Q: What is the target?

A: A bacterial protein of the dienelactone hydrolase family. Structures and outcomes here are computed, so every statement about binding is a prediction, not a measurement.

Q: Here is the target: MADLPPGAVLAGFSFGCAVAAELLAERPDAAGLLLLHGIAGGPQAVRPGLPVQLHLADPDEYEPQEEVDAWQRAMTAAGADLTVFRYPGPGHLYTDPDIPDYDAAAAELTWERVLAFLDGR

And the starting antibody Fv: VH: QVQLQESGPGLVKPSETLSLTCTVSGGSLSNYMWSWIRQPPGKGLEWIGYIQNEDYKYYNPSLKSRVTISVDTAKNQFSLNLNSVTAADTAVYYCARENVGSSSSDGNELGFDVWGQGTPVTVSS VL: DIVMTQSPLSLPVTPGEPASMSCRSSQSLDYKNELDFLDWYLQKPGQSPQLLIYLVSKRASGVSDRFSGSGSGTNFTLKISRVEAEDVGVYYCMQSRKGPYTFGPGTKVDIK

Structure prediction before any mutation:
Amino acid sequence: MADLPPGAVLAGFSFGCAVAAELLAERPDAAGLLLLHGIAGGPQAVRPGLPVQLHLADPDEYEPQEEVDAWQRAMTAAGADLTVFRYPGPGHLYTDPDIPDYDAAAAELTWERVLAFLDGR
Amino acid sequence: QVQLQESGPGLVKPSETLSLTCTVSGGSLSNYMWSWIRQPPGKGLEWIGYIQNEDYKYYNPSLKSRVTISVDTAKNQFSLNLNSVTAADTAVYYCARENVGSSSSDGNELGFDVWGQGTPVTVSS
Amino acid sequence: DIVMTQSPLSLPVTPGEPASMSCRSSQSLDYKNELDFLDWYLQKPGQSPQLLIYLVSKRASGVSDRFSGSGSGTNFTLKISRVEAEDVGVYYCMQSRKGPYTFGPGTKVDIK
């Protein structure tokens, strides 16, 4: 048996979340799904036990809470190991220091949690 | 096994605040939505709102001007405050949980899978 | 708000016979043509509600295979293949597709 590399975490940022979720169907060995600033994907692409982490501003004008709730339940029904972090106060793209959305404390906490997620993988 | 238990006063005067606590034992608050649901005497069920954490909560719009739901992770509890009560708020109040992120051997069951036994609250002068 | 209706509101049954009840929603409960967010709860006399069925047709842990759910969109059905005395109570459907989450008025199942 040849040694295989461990699966990779697929990550998306804003519009890139949709691409990451679509690639998940082609990568059954994916180690996790990381979503920043957007929900994406549906239950058919998720294997049971897949670690999924989402980071959103609260509120986020592009991701209404009702749609995040429906997405959370669908991903849970598919067996995802889902964690959702919301950050009150900042704008939609709060991790981008070049725009008014930016919030340094929220961004720093987001990156700390992202690194912990990647280390757990 | 996870158990939920409501506690609080059974009698509240009109115009005052109804305050209830749900204590969670045998499990963590993480990865669940925690709801309050009420049932007036002889009537059906009305969902009041949920909390996942202090930054992620939703209240029934019919009640939202009067409702606060909070979590105390140190005590493994969540709570309901309902301001300015009237006789129409007389009901049995339930707390319940909904799975929103567990993929463990406990399964991926959705819906309100664990309920407290309910606490009757009467609003009366 | 999504309005839930149930029929019949009262359902007298004979033990050993099948029973069926329906639930309708004022808006589709469909999510991405993959799931419908419709649950069924039983409240036995003097007890808290208990989950029977989630996502239209999935039985909760410990629920007898005598219970089955079906439907999609706005029209849903709960069936009991052979009614037992312990099945007495009020059956509520509930939607979680869109907040606020709403229950139907209930179908009260009683022994004739």

Where is the site?

A: It covers the helix from Q65 to A78, the stretch from A40 to Q44, and nearby strand residues. Numbering runs sequentially along each chain. Antibody residues are marked VH or VL; unmarked ones are the target's. The template is the best design so far, initially the starting Fv.

Q: Does VL Y31->M/E34->N/G99->R leave binding better or worse?

A: Far worse, by prediction. In CDR-L1, VL Y31 lies against A70, W71 and A74, and VL E34 hydrogen-bonds to Q44; VL G99 only grazes E66. The mutant has no reliable pose, but losing the ring and shortening the hydrogen-bonding side chain plausibly loosen this edge.

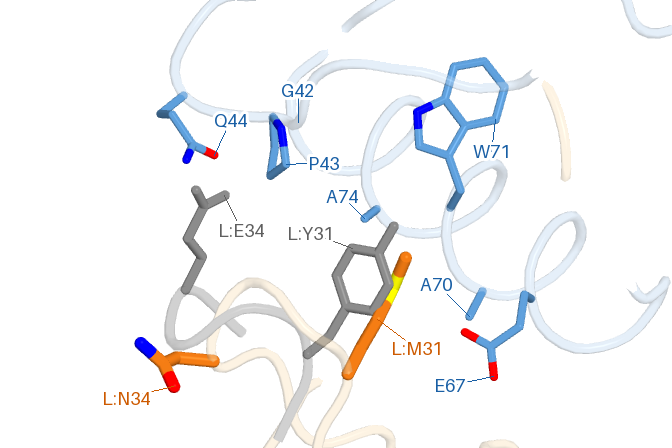
VL Y31->M/E34->N near P43, Q44, A70, W71 and A74, with old side chains gray, new ones orange and target residues blue. These views use one predicted model apiece and draw its polar contacts as dashes; only those that persist from model to model count as bonds in the text.

Q: Is binding better after VH Y50->I/VL E34->I/VL Y101->H, or not?

A: Not; it is predicted to be far worse, with no dependable pose. VH Y50 hydrogen-bonds to Q65 and D69, VL E34 to Q44, and VL Y101 to R73. Isoleucine's side chain cannot make such bonds, and histidine has less reach than tyrosine.

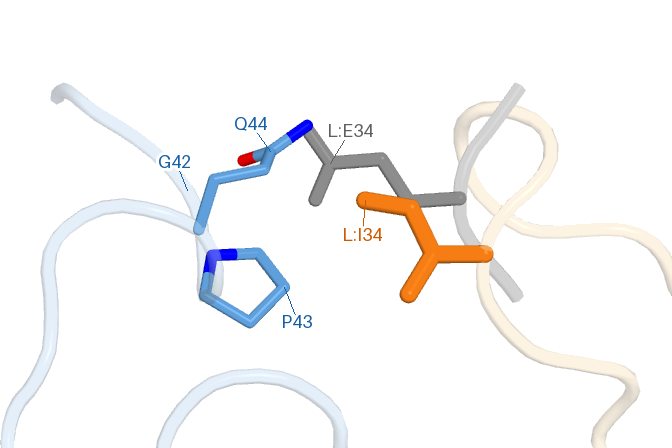
VL E34->I beside G42, P43 and Q44.

Q: Is VH G101->D/VL S96->D/VL R97->N a favourable change?

A: No, strongly unfavourable in the model, which cannot place the mutant confidently. VH G101 in CDR-H3 makes backbone hydrogen bonds with T76 and L82, an approach a side chain might obstruct. VL S96 meets R73, and asparagine cannot keep VL R97's salt bridge to E67.

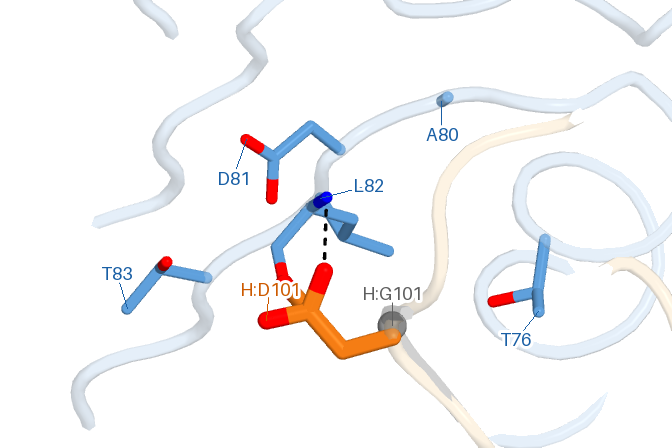
VH G101->D near T76, D81 and L82.

Q: True or false: VH E109->Q/VL K32->Y/VL S96->A would impair recognition?

A: False; predicted recognition improves, and this becomes the template. VL Y32 rests on G42, where lysine hydrogen-bonded to the G41 backbone; a flat ring may suit exposed glycines. VL A96 still touches R73 but loses a backbone hydrogen bond. VH 109 makes no steady contact either way, though neighbouring VH N108 gains a bond to the A77 backbone. No substitution can be credited alone.

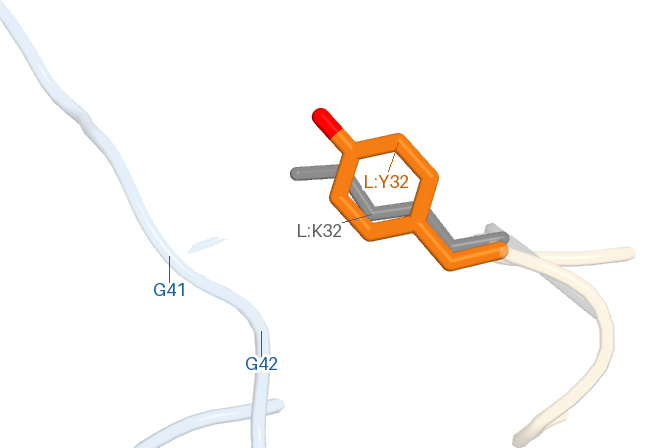
VL K32->Y beside G41 and G42.

Q: Up, down or flat: how does VH Y58->K/V100->S/L110->K affect binding?

A: Sharply down, as computed, with no trustworthy pose. VH Y58 leans on Q65, VH V100 on Q72, and VH L110 on R73 and T76. The substitutions remove nonpolar surface and may bring a positive charge against R73.

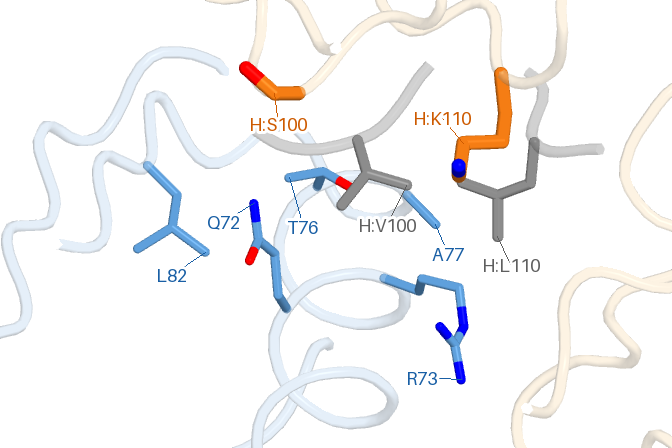
VH L110->K/V100->S near Q72, R73 and T76.

Q: Does VH Y50->N/VH E98->D/VL Y101->I improve or worsen binding?

A: It worsens predicted binding. VH D98 keeps the salt bridge to R73, but VH N50 loses touch with Q65 and D69, and VL I101 with R73. The smaller replacements for tyrosine probably cannot reach the helix.

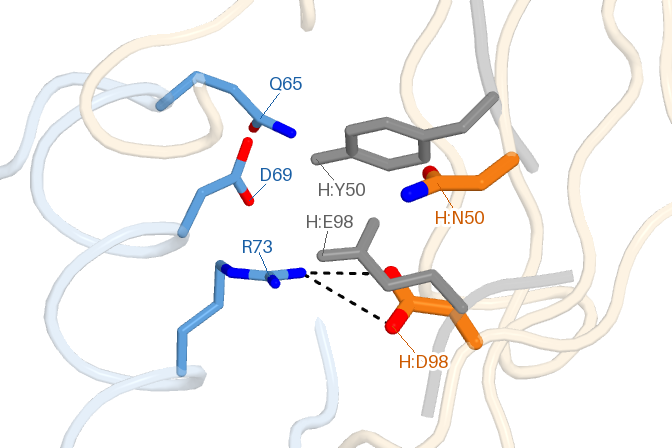
VH Y50->N/E98->D near Q65, D69 and R73.

Q: Is VH N108->S/VL F37->R/VL A96->L better or worse than the template?

A: Far worse, the model suggests, and its pose is uncertain. VH N108 bonds to A77, VL F37 covers A70, R73 and A74, and VL A96 adjoins R73. Arginine could repel R73, while leucine could crowd it.

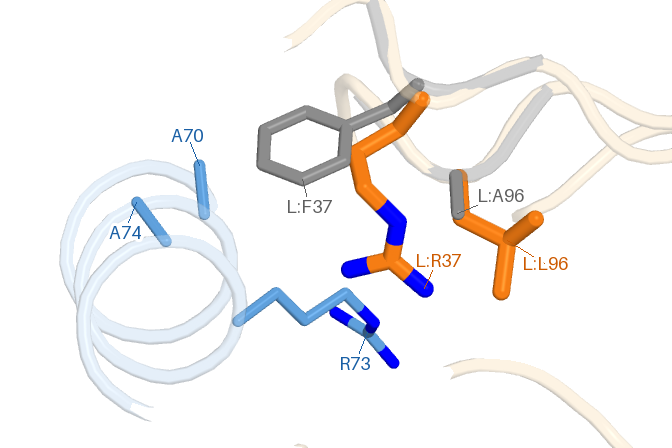
VL F37->R/A96->L laid onto the template's pose, near A70, R73 and A74.

Q: Is binding better after VH Y50->H/D55->Y/S103->D?

A: No, it is expected to be worse. VH H50 keeps the hydrogen bond to D69 but not to Q65. VH Y55 trades contact with P88 for L109 and a backbone bond with R86. VH S103 grazed D81; aspartate makes no steady contact, perhaps because like charges repel. The contacts do not single out a cause.

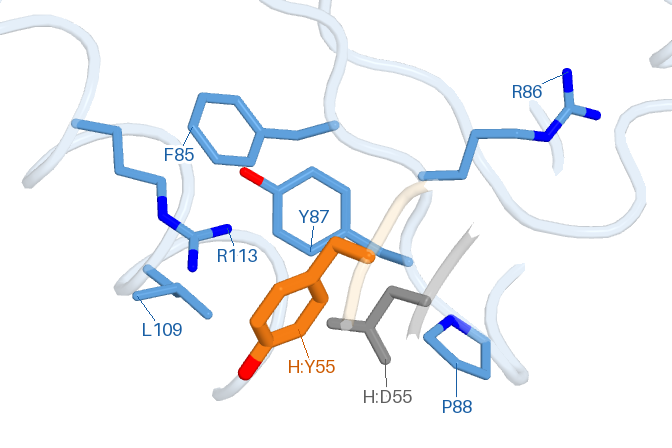
VH D55->Y near R86, P88 and L109.

Q: Is VH N108->E/VL Y32->N/VL Y101->R favourable?

A: It is predicted to be about neutral, so the template stays. VH E108 touches G79 instead of A77, and VL N32 leaves G42. VL R101 swaps tyrosine's hydrogen bond with R73 for a salt bridge to D69, but sits near R73's positive charge. Several VH hydrogen bonds disappear and other packing appears, so gains and losses may cancel.

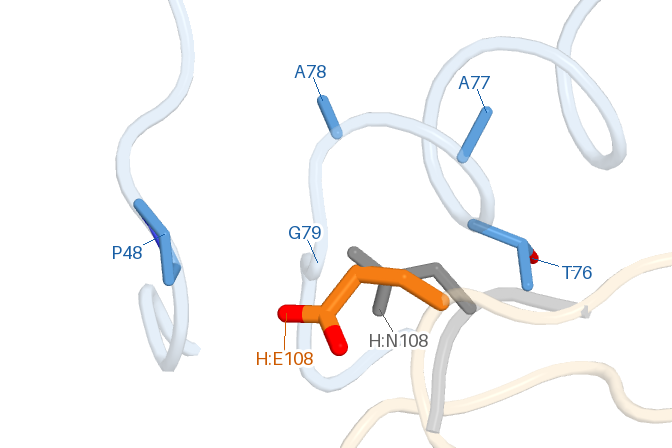
VH N108->E near A77, A78 and G79.

Q: True or false: VH S103->T/VL Y31->F/VL Y101->R would impair recognition?

A: True, according to the prediction. VL F31 retains tyrosine's packing on P43, A70, W71 and A74, while VH T103 loses a faint contact with D81. VL R101 again pairs with D69 close to R73, and VH Y56 loses its hydrogen bonds to D69 and Q72. That may contribute, although the previous mutant tolerated the same arginine.

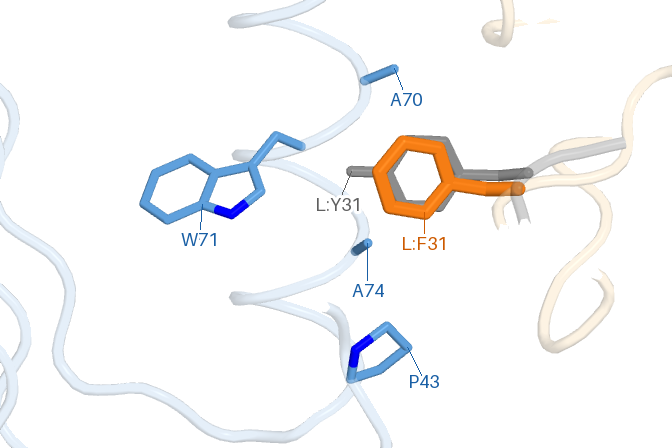
VL Y31->F beside P43, A70, W71 and A74.

Q: Up, down or flat for VH Y50->H/VH L110->I/VL V56->A?

A: Up, as modelled, making this the new template. VH H50 packs against D69 and hydrogen-bonds to it, giving up Q65. VH I110 adds A77 to leucine's contacts with R73 and T76, so its branched shape may fit the helix better. VL 56 has no steady contact before or after. Histidine also appeared in a weaker mutant, so its own contribution is unclear.

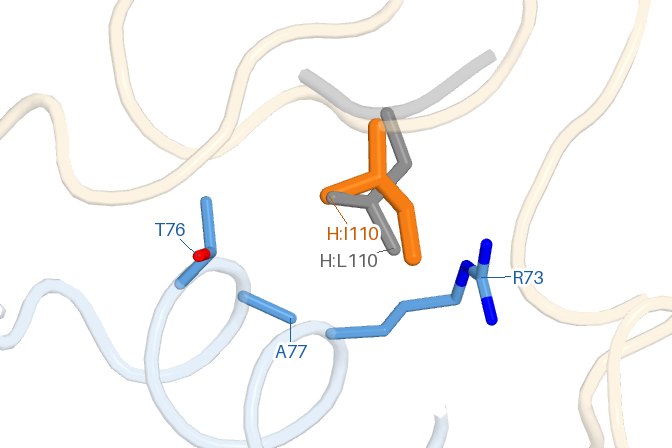
VH L110->I beside R73, T76 and A77.

Q: Does VH H50->Y/VL Y32->K/VL A96->S improve or worsen binding?

A: Restoring these starting residues worsens it in the prediction. VH Y50 regains Q65. However, the template's VL Y32 spans G41 to P43 and bonds to the G41 backbone, whereas lysine touches only G42. VL A96 has packing and a backbone bond with R73, which serine hardly meets. This supports the template's trio as a group.

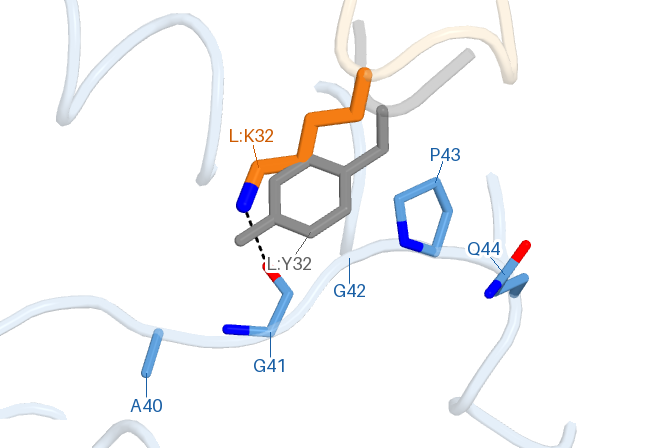
VL Y32->K beside G41, G42 and P43.

Q: Does VH Y56->Q/VL E34->L/VL A96->L leave binding better or worse?

A: Far worse by computation, without a credible pose. VH Y56 in CDR-H2 nestles among Q65, V68, Q72, V84 and R86 and hydrogen-bonds to D69; glutamine lacks that broad surface. Leucine cannot replace VL E34's bond to the Q44 backbone, and at VL 96 it may again crowd R73.

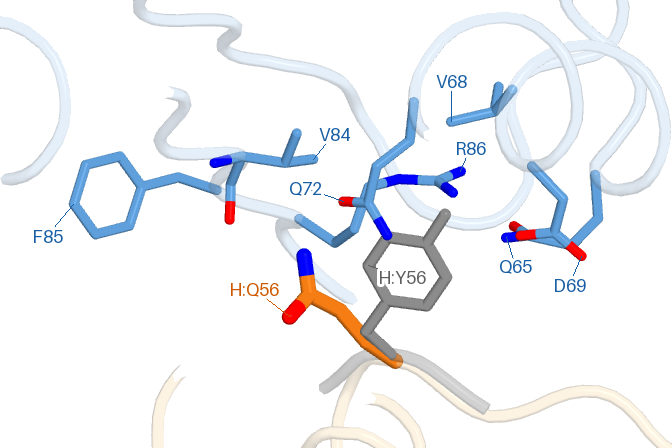
VH Y56->Q laid onto the template's pose, near Q65, V68, D69, Q72 and R86.

Q: Is binding better after VH Y56->F/VH S103->Y/VL L35->F, or not?

A: Not; the forecast is much worse, and the pose unresolved. VH F56 lacks the hydroxyl for bonding to D69. Bulky rings also replace VH S103, which skims G79 to D81, and VL L35, which fits against P43 and A74. Either could clash.

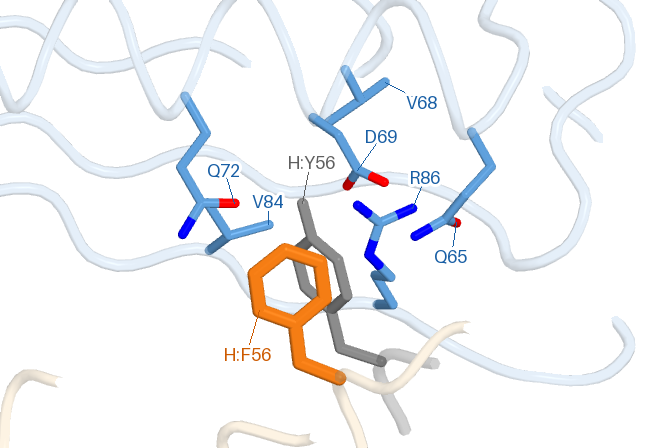
VH Y56->F among Q65, V68, D69, Q72 and R86.

Q: Is VH Y56->F/VL E34->T/VL F37->V favourable?

A: No, it is modelled as very unfavourable, with no reliable placement. The hydroxyl facing D69 is again missing, threonine may fall short of Q44, and valine offers R73 and A74 less surface than VL F37. The shared VH substitution is suspect, but never appears alone.

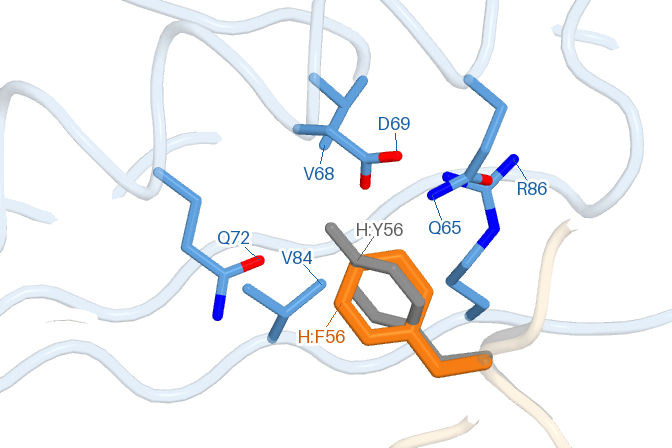
VH Y56->F near V68, D69, V84 and R86.

Q: True or false: VH Y56->W/VL L35->F/VL F37->Q would impair recognition?

A: True; predicted recognition falls steeply and no convincing pose emerges. Tryptophan is larger than VH Y56 and lacks its hydroxyl. VL F35 might crowd P43 and A74, while glutamine removes the ring against R73.

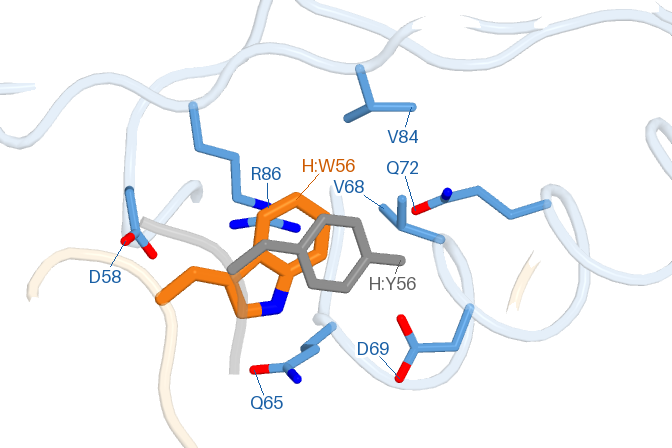
VH Y56->W near V68, D69, Q72, V84 and R86.

Q: Which design comes out best?

A: The one carrying VH Y50->H/E109->Q/L110->I and VL K32->Y/V56->A/S96->A. It is predicted to bind far better than the start, with moderate confidence in its interface.

Its sequences are: VH: QVQLQESGPGLVKPSETLSLTCTVSGGSLSNYMWSWIRQPPGKGLEWIGHIQNEDYKYYNPSLKSRVTISVDTAKNQFSLNLNSVTAADTAVYYCARENVGSSSSDGNQIGFDVWGQGTPVTVSS VL: DIVMTQSPLSLPVTPGEPASMSCRSSQSLDYYNELDFLDWYLQKPGQSPQLLIYLASKRASGVSDRFSGSGSGTNFTLKISRVEAEDVGVYYCMQARKGPYTFGPGTKVDIK

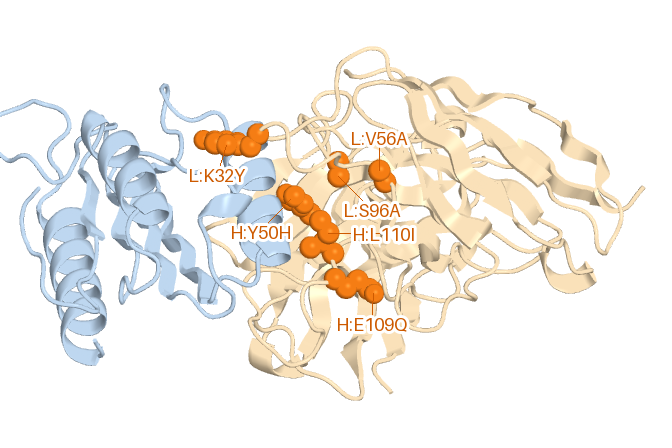
The final complex, with the target pale blue, the binder pale orange and side chains that differ from the start as orange spheres.

Q: What does this target want from a binder?

A: The predictions favor surrounding R73 with an acid at VH 98, aromatic rings at VL 37 and VL 101, alanine at VL 96 and a branched hydrophobe, here isoleucine, at VH 110. D69 suits hydrogen-bonding rings: tyrosine at VH 56 and histidine or tyrosine at VH 50. Around G41 to Q44 and A74, the favored set is VL Y31, Y32, E34 and L35. VH G101 supplies backbone bonds, and VL R97 pairs with E67.

Because substitutions come in groups, individual preferences remain inferences. The predictions argue against replacing VH Y56 or VL E34, adding bulk at VH 101, VL 35 or VL 96, and putting positive charge at VH 110 or VL 37, beside R73.